Client: The target is holo-[acyl-carrier-protein] synthase from Blochmanniella pennsylvanica.

Target sequence: MIHGIGIDIVDIRKIKKIITHSGDKLATRILSKSEWKIYKNKKHPVHFLAKRFAAKEAVSKAFGTGINQGVTFNQIEIFNDKLGKPMLHLFSCTALLANKLSLKKMHITLSDTNSYACAFVILER

Starting minibinder: MDKIVKLLKKNGFKEAKILEQKSKDKALYGGKIEIKGDTVRVFLLVNTKTNEIESMLIIAKNRENSEKASKKLLKIFKQ

Predicted structure:
């Protein structure tokens, strides 16, 4: 049973401006420890960060109206294996909400162009 | 008993079971593991022909417990 659906589109040029202005402060707020290691070694770190930002926004939206109810980016980790298959980790207040909602399954897909990153998320019970 | 259920139970995952058979070679598995007083819930979409995790959802109290559970699962599946 579908609980919720989320989509988000991120302008990569806005992410680039934030990094230029504030360095890696955004990345440290958004990325998990594992994602940070990948980010630091990426040839295109702005695209990587933009995709993760879009993905975590989409996850928050898929929870529904609860995105302002303590669901934060540092409680969501998106991890990809070597084949690009997504793995979603939820913890803290987001884990409590996920358990209350009986979430069992996620679907996520990511796409990007030179200018935009997009994420689409389905959460199921 | 399913081979992957047996593997999960052998490695400390309680209540390991098939939640949904998606296709001939793909199933959703669920289970629980206790880490530092936290009941960490895991949900694995597995290709049962290759024994590979295609996606996972981990629900834990904190990042440390989530990471411990995911590392253990990837080791068990040799990923």
């Amino acid at each position: 049973m579908i609980h919720g659906i989320g989509i988000d589109i991120v302008d990569i040029r806005k992410i680039k401006k934030i990094i230029t202005h504030s360095g890696d402060k955004l990345a440290t707020r958004i990325l998990s420890k594992s994602e940070w290691k990948i980010y630091k070694n990426k040839k295109h770190p702005v695209h990587f960060l933009a995709k993760r930002f879009a993905a975590k926004e989409a996850v928050s939206k898929a929870f529904g109206t609860g995105i302002n109810q303590g669901v934060t980016f540092n409680q969501i980790e998106i991890f990809n294996d070597k084949l690009g298959k997504p793995m979603l980790h939820l913890f803290s207040c987001t884990a409590l909400l996920a358990n209350k909602l009986s979430l069992k399954k996620m679907h996520i897909t990511l796409s990007d162009t030179n200018s935009y990153a997009c994420a689409f998320v389905i959460l199921e019970r | 008993m399913d081979k992957i259920v047996k593997l999960l139970k052998k490695n400390g995952f309680k209540e390991a079971k098939i939640l949904e058979q998606k296709s001939k070679d793909k199933a959703l598995y669920g289970g629980k593991i206790e880490i530092k007083g936290d009941t960490v819930r895991v949900f694995l979409l597995v290709n049962t022909k290759t024994n590979e995790i295609e996606s996972m959802l981990i629900i834990a109290k904190n990042r440390e417990n989530s990471e411990k559970a995911s590392k253990k699962l990837l080791k068990i599946f040799k990923q």

Consultant: All structures and binding effects here are computed, so they are plausible guesses rather than measurements.

Client: Explain what the binder swaps K22Q, S55F, S70D and L74F do. Lys22 sits near the target's like-charged Lys105; the others graze its Pro86, Met106, His89 and Met87.

Consultant: They impair predicted binding, so the start remains the incumbent, our running best. The mutant has no reliable pose, and no swap can be singled out.

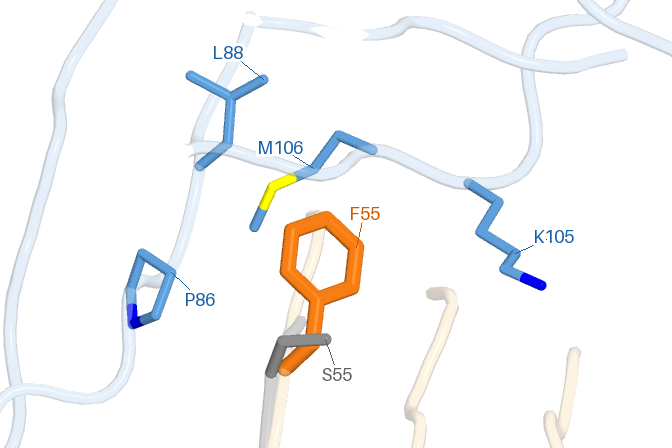
S55F overlaid on the earlier pose, old side chain gray and new orange, with target Pro86 and Met106 in blue. Throughout, dashed lines are the polar contacts of just the one model drawn; the description keeps to bonds found in a majority of the models.

Client: Would N62E disrupt binding? The binder's loop residue Asn62 brushes target Phe91 and Ser92.

Consultant: No, it greatly enhances predicted binding, making this mutant the incumbent. Glu62 only grazes Phe91, while binder Ser70 now rests against target His89. These contacts hardly explain such a gain.

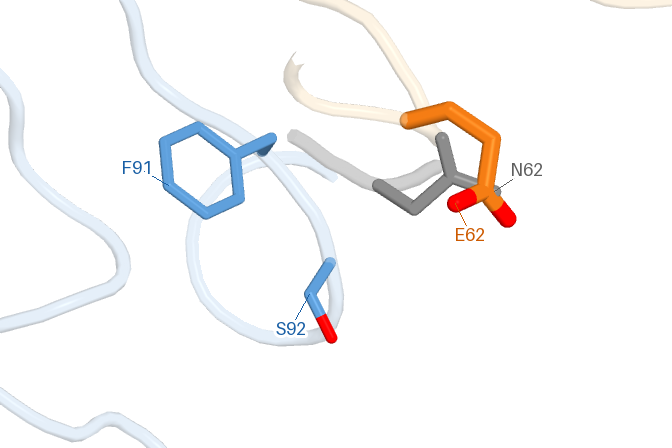
N62E beside target Phe91 and Ser92.

Client: Good or bad for binding: L28G, F43L and L74I? Phe43 lies against target Lys104; Leu28 skims the target's Lys104 and Lys105, and Leu74 its Met87 region.

Consultant: Very bad, as modelled, with no dependable pose. Shrinking two strand residues may remove support for both fold and interface.

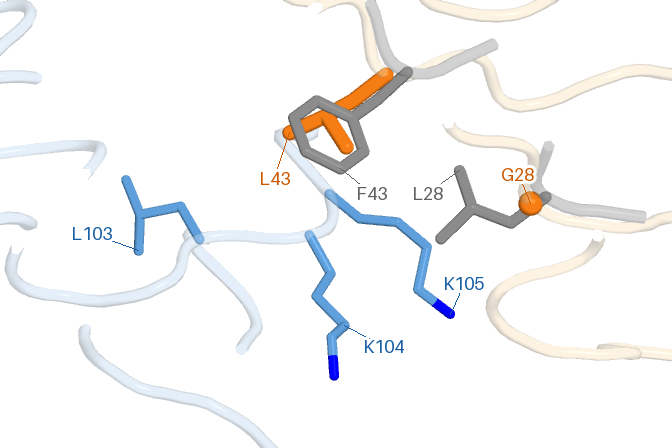
F43L and L28G near target Lys104 and Lys105.

Client: Explain what R63K does. Arg63, on the binder's second helix, touches target Phe91 and forms a salt bridge with target Glu77.

Consultant: It sharply impairs predicted binding. Lys63 keeps Phe91 but loses Glu77, and the helix loses packing against target His89. Arginine's broad, flat tip probably offers something that charge alone cannot.

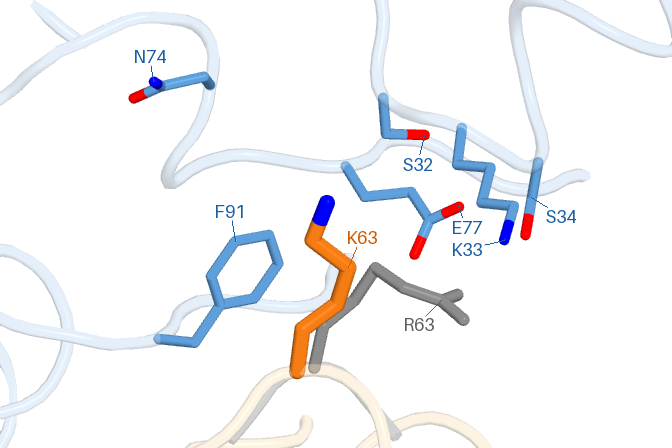
R63K with target Glu77 and Phe91.

Client: Would R41D, F43Y and M56R disrupt binding? Arg41 hydrogen-bonds to the target's Asn99, Phe43 meets its Lys104, and Met56 covers its Met87 while pairing backbones with its Leu88.

Consultant: Yes, severely, in the prediction. Tyr43 and Arg56 retain those contacts, but Asp41 loses the hydrogen bond. Placing a charge against greasy Met87 may also cost something.

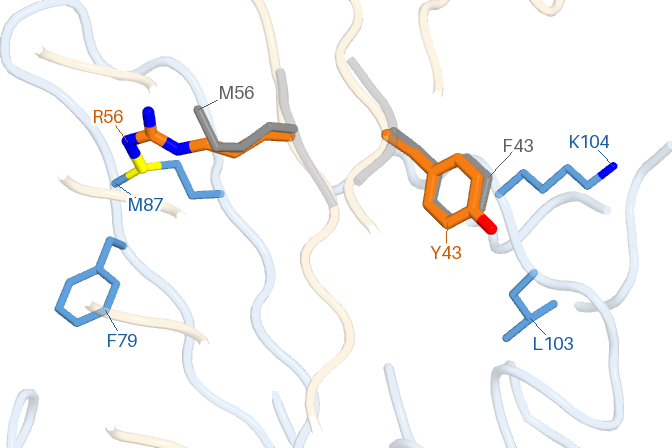
M56R and F43Y with target Met87 and Lys104.

Client: Good or bad: I53R, S55W and L74M? Ile53 rests on target Met87, which Ser55 and Leu74 scarcely reach.

Consultant: Good, by prediction, and all three enter the incumbent. Arg53 forms a salt bridge with target Asp81 and hydrogen-bonds to target Pro86's backbone. Trp55 spreads over target Pro86, Lys105 and Met106, and Met74 meets Met87. Charge pairing and fuller packing plausibly share the credit.

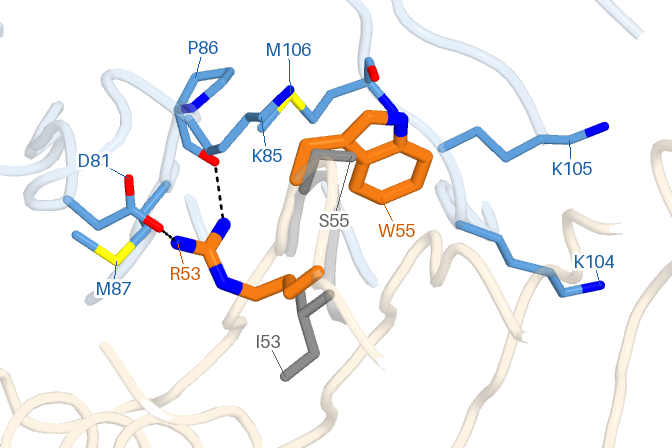
I53R and S55W with target Asp81, Pro86, Lys105 and Met106.

Client: Explain what R41S, R53Y, L57M and R63L do. Arg41 grazes the target's Asn99, Arg53 pairs with its Asp81, Leu57 nestles against its Leu88 and Leu90, and Arg63 contacts its Ser34, Glu77 and Phe91.

Consultant: They badly impair computed binding, leaving no credible pose. Losing the polar contacts of Arg53 and Arg63 is a likely contributor.

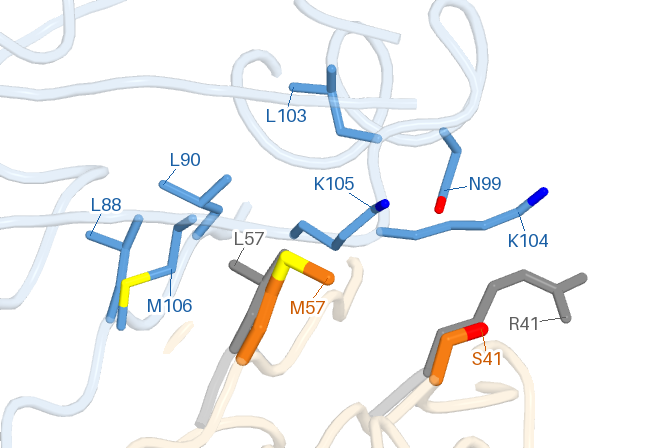
L57M and R41S overlaid on the earlier pose, near target Leu88, Leu90 and Asn99.

Client: Would E20S, F43Y, R63V and E67D disrupt binding? Glu20 pairs with target Lys105, Phe43 touches target Lys104, and Arg63 and Glu67 hydrogen-bond to target Ser34.

Consultant: Yes, heavy disruption is predicted, and the binder's placement becomes uncertain. The shorter side chains may fail to reach their polar partners.

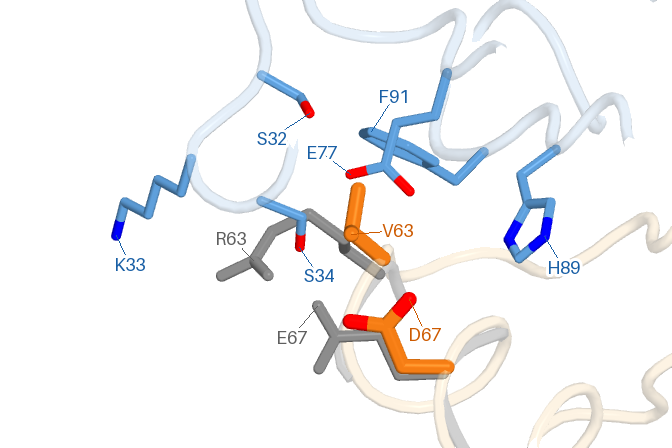
R63V and E67D overlaid on the earlier pose, near target Ser34, Glu77 and Phe91.

Client: Good or bad: E20Y, M56V and I59T? Glu20 pairs with the target's Lys105, Met56 covers its Met87, and Ile59 meets its Ala95 and Ala98.

Consultant: Predicted to be very bad, without a settled pose. Removing a salt bridge while trimming two hydrophobic contacts could explain it.

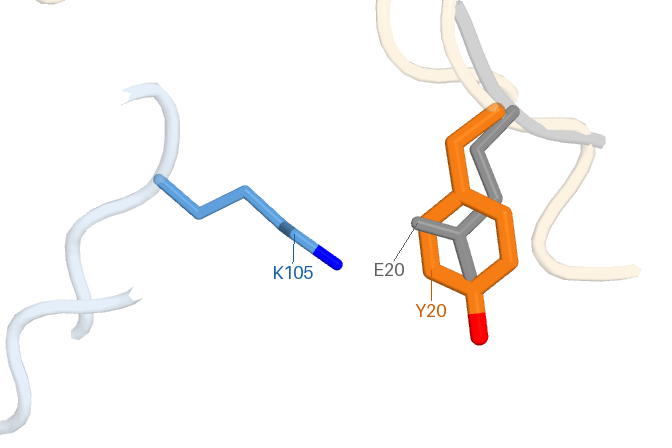
E20Y overlaid on the earlier pose, beside target Lys105.

Client: Explain what F43N, L57E and I59L do. Phe43 and Leu57 touch the target's Lys104, Leu57 also its Leu88 and Leu90, and Ile59 its Ala95 and Ala98.

Consultant: They greatly impair modelled binding, and no trustworthy pose emerges. Burying glutamate against leucines is my main suspect, though it isn't isolated.

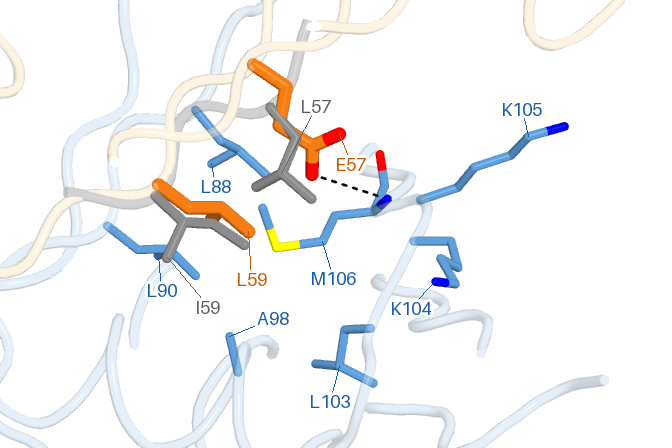
L57E and I59L with target Leu88, Leu90 and Ala98.

Client: Would R53I, M56L and R63K disrupt binding? The old residues contact target Asp81, Met87 and Ser34, respectively, among others.

Consultant: Yes, predicted binding falls steeply. Leu56 preserves its contacts, but Ile53 loses Asp81, and Lys63 loses Ser34 despite pairing with target Glu77. Both arginines may be missed.

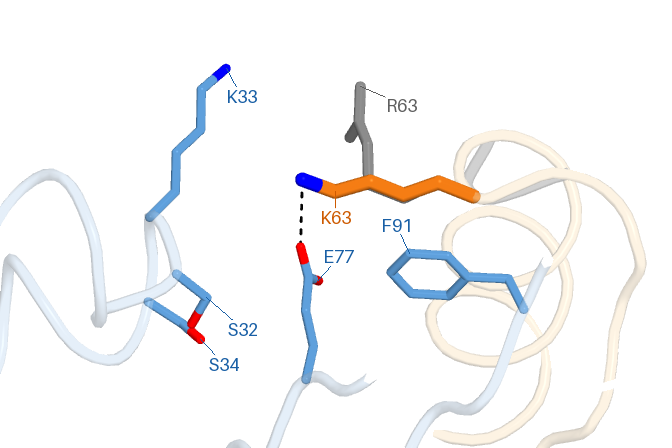
R63K near target Ser34, Glu77 and Phe91.

Client: Good or bad: E20Q, E54G, M56V and M74S? The glutamates pair with target Lys105 and Lys85; both methionines touch target Met87.

Consultant: Very bad in the computation, which yields no convincing pose. The mutant gives up two charges and hydrophobic bulk, and glycine may loosen the binding strand.

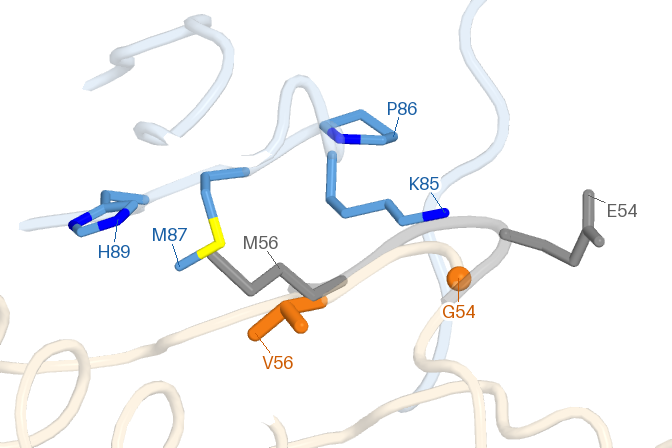
M56V and E54G with target Lys85 and Met87.

Client: Explain what R41P does. Arg41, in the binder's third strand, only brushes target Asn99.

Consultant: It severely impairs expected binding, leaving the pose unresolved. Proline lacks a backbone hydrogen-bond donor and fits strands poorly, so it probably damages the binder's own sheet.

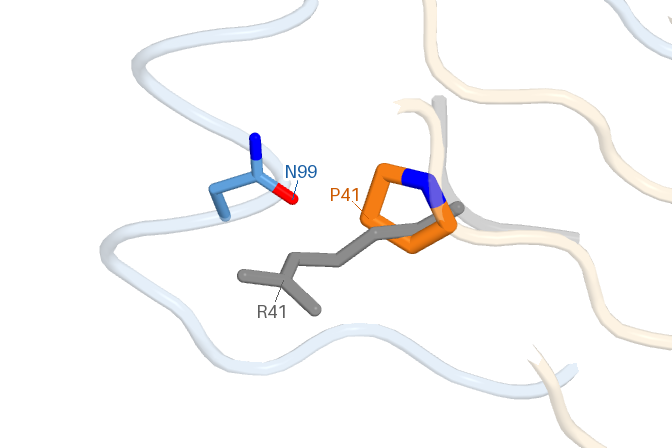
R41P overlaid on the earlier pose, beside target Asn99.

Client: Would R41K, R53I, W55S and R63K disrupt binding? On the target, Arg41 skims Asn99, Arg53 pairs with Asp81, Trp55 covers Pro86, Lys105 and Met106, and Arg63 reaches Ser34.

Consultant: Yes, strongly, as predicted. Lys41 gains a hydrogen bond to Asn99 and Lys63 pairs with target Glu77, but the Asp81 bridge, Ser34 bond and tryptophan packing vanish. Those losses apparently outweigh the gains.

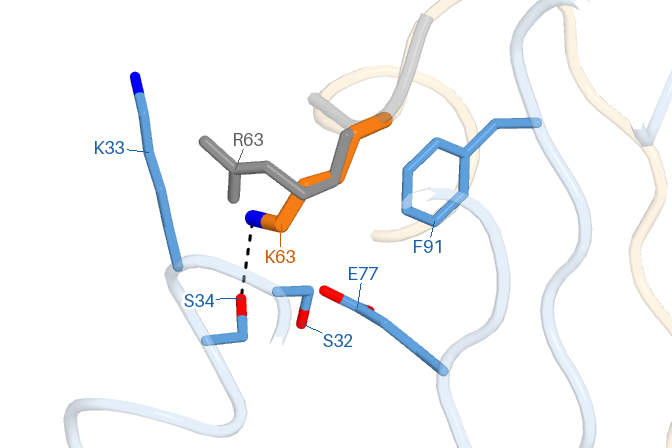
R63K among target Lys33, Ser34, Glu77 and Phe91.

Client: Good or bad: S66E? Ser66, on the second helix, hydrogen-bonds to target His89.

Consultant: Very bad for predicted binding, with no clear docking position. Glutamate is probably too large, or too costly to bury, where the helix meets His89.

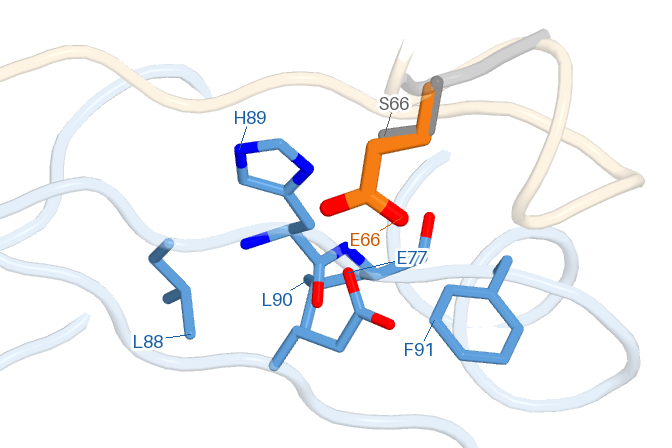
S66E overlaid on the earlier pose, near target Glu77 and His89.

Client: Explain what L28V, R41E, E54G and R63K do. Leu28 touches the target's Lys105, Arg41 grazes its Asn99, Glu54 pairs with its Lys85, and Arg63 hydrogen-bonds to its Ser34.

Consultant: They impair computed binding. Val28 still meets Lys105, but the Lys85 bridge and Ser34 bond disappear, which may account for the decline.

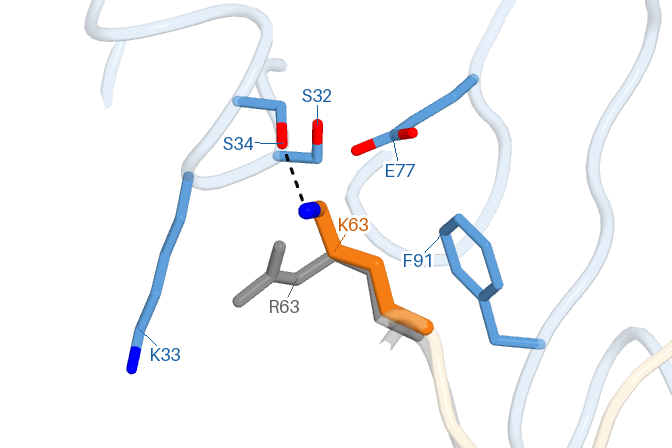
R63K facing target Ser34, Glu77 and Phe91.

Client: Would L19E disrupt binding? Leu19, in the first strand, lightly touches target Lys104.

Consultant: No, predicted binding looks about the same, and the incumbent stays. Glu19 forms a salt bridge with Lys104, while binder Trp55 loses its hydrogen bond to target Met106. The new pair may barely repay the cost of shedding water.

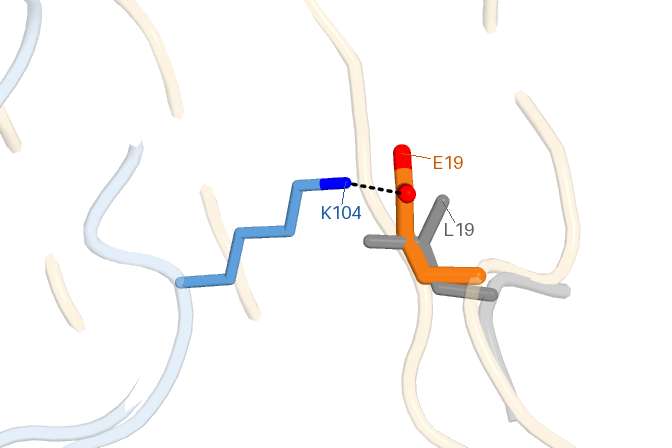
L19E beside target Lys104.

Client: Good or bad: L19E, K22Q, S66A and M74L? Leu19 grazes the target's Lys104, Lys22 lies near its Lys105, Ser66 hydrogen-bonds to its His89, and Met74 touches its Met87.

Consultant: Good, as modelled, and all four are kept. Glu19 pairs with Lys104, Gln22 removes a like charge, and the restored Leu74 meets Met87. Ala66 sits against His89, which now hydrogen-bonds to binder Ser70. Since L19E alone changes little, reduced repulsion or a snugger helix probably contributes.

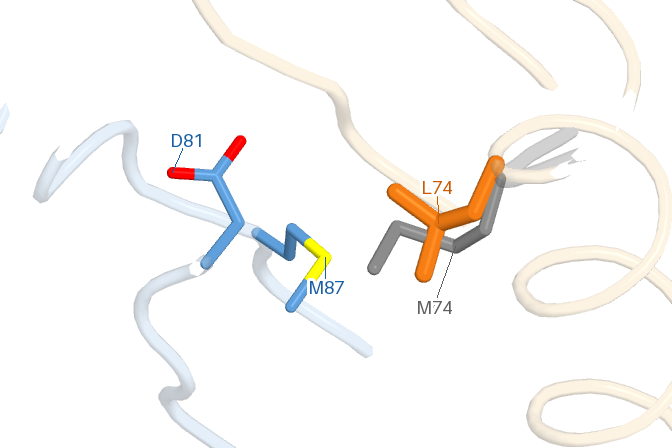
M74L with target Asp81 and Met87.

Client: Which design ranks best overall?

Consultant: That last mutant, predicted to bind far better than the start, with a confidently modelled interface. It carries L19E, K22Q, I53R, S55W, N62E and S66A.

Its sequence: MDKIVKLLKKNGFKEAKIEEQQSKDKALYGGKIEIKGDTVRVFLLVNTKTNEREWMLIIAKERENAEKASKKLLKIFKQ

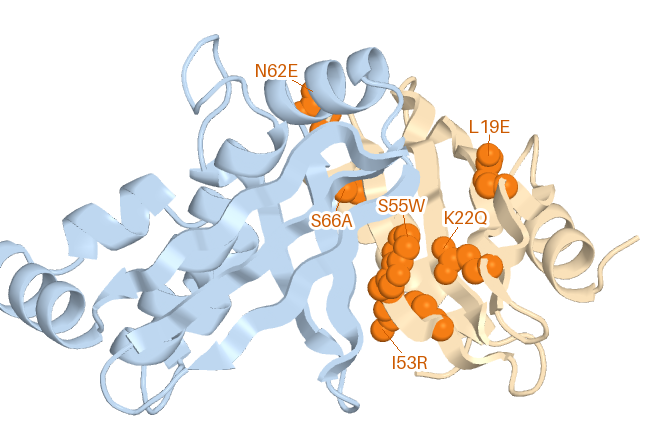
The final complex, target pale blue and binder pale orange, with side chains that differ from the start as orange spheres.

Client: What does this target want from a binder?

Consultant: The predictions favor a strand and adjoining loop, binder residues 56 to 61, pairing backbones with the target from Pro86 to Ser92. Hydrophobic side chains surround that seam: binder Trp55 on target Pro86, Met56 and Leu74 on target Met87, Leu57 on target Leu88 and Leu90, and Ile59 on target Ala95 and Ala98. Binder Phe43 and Leu28 lie against target Lys104 and Lys105.

Around these, they favor complementary charges: binder glutamates 19, 20 and 54 facing target lysines, neutral Gln22 nearby, and Arg53 facing target Asp81. The binder also does best with Glu62, for unclear reasons, Arg63 against target Ser34, Glu77 and Phe91, and a small residue at 66 beside target His89.

Single swaps argue against proline at binder position 41, lysine at 63 and glutamate at 66. Combined swaps suggest, less directly, avoiding charges or smaller side chains within the hydrophobic patch.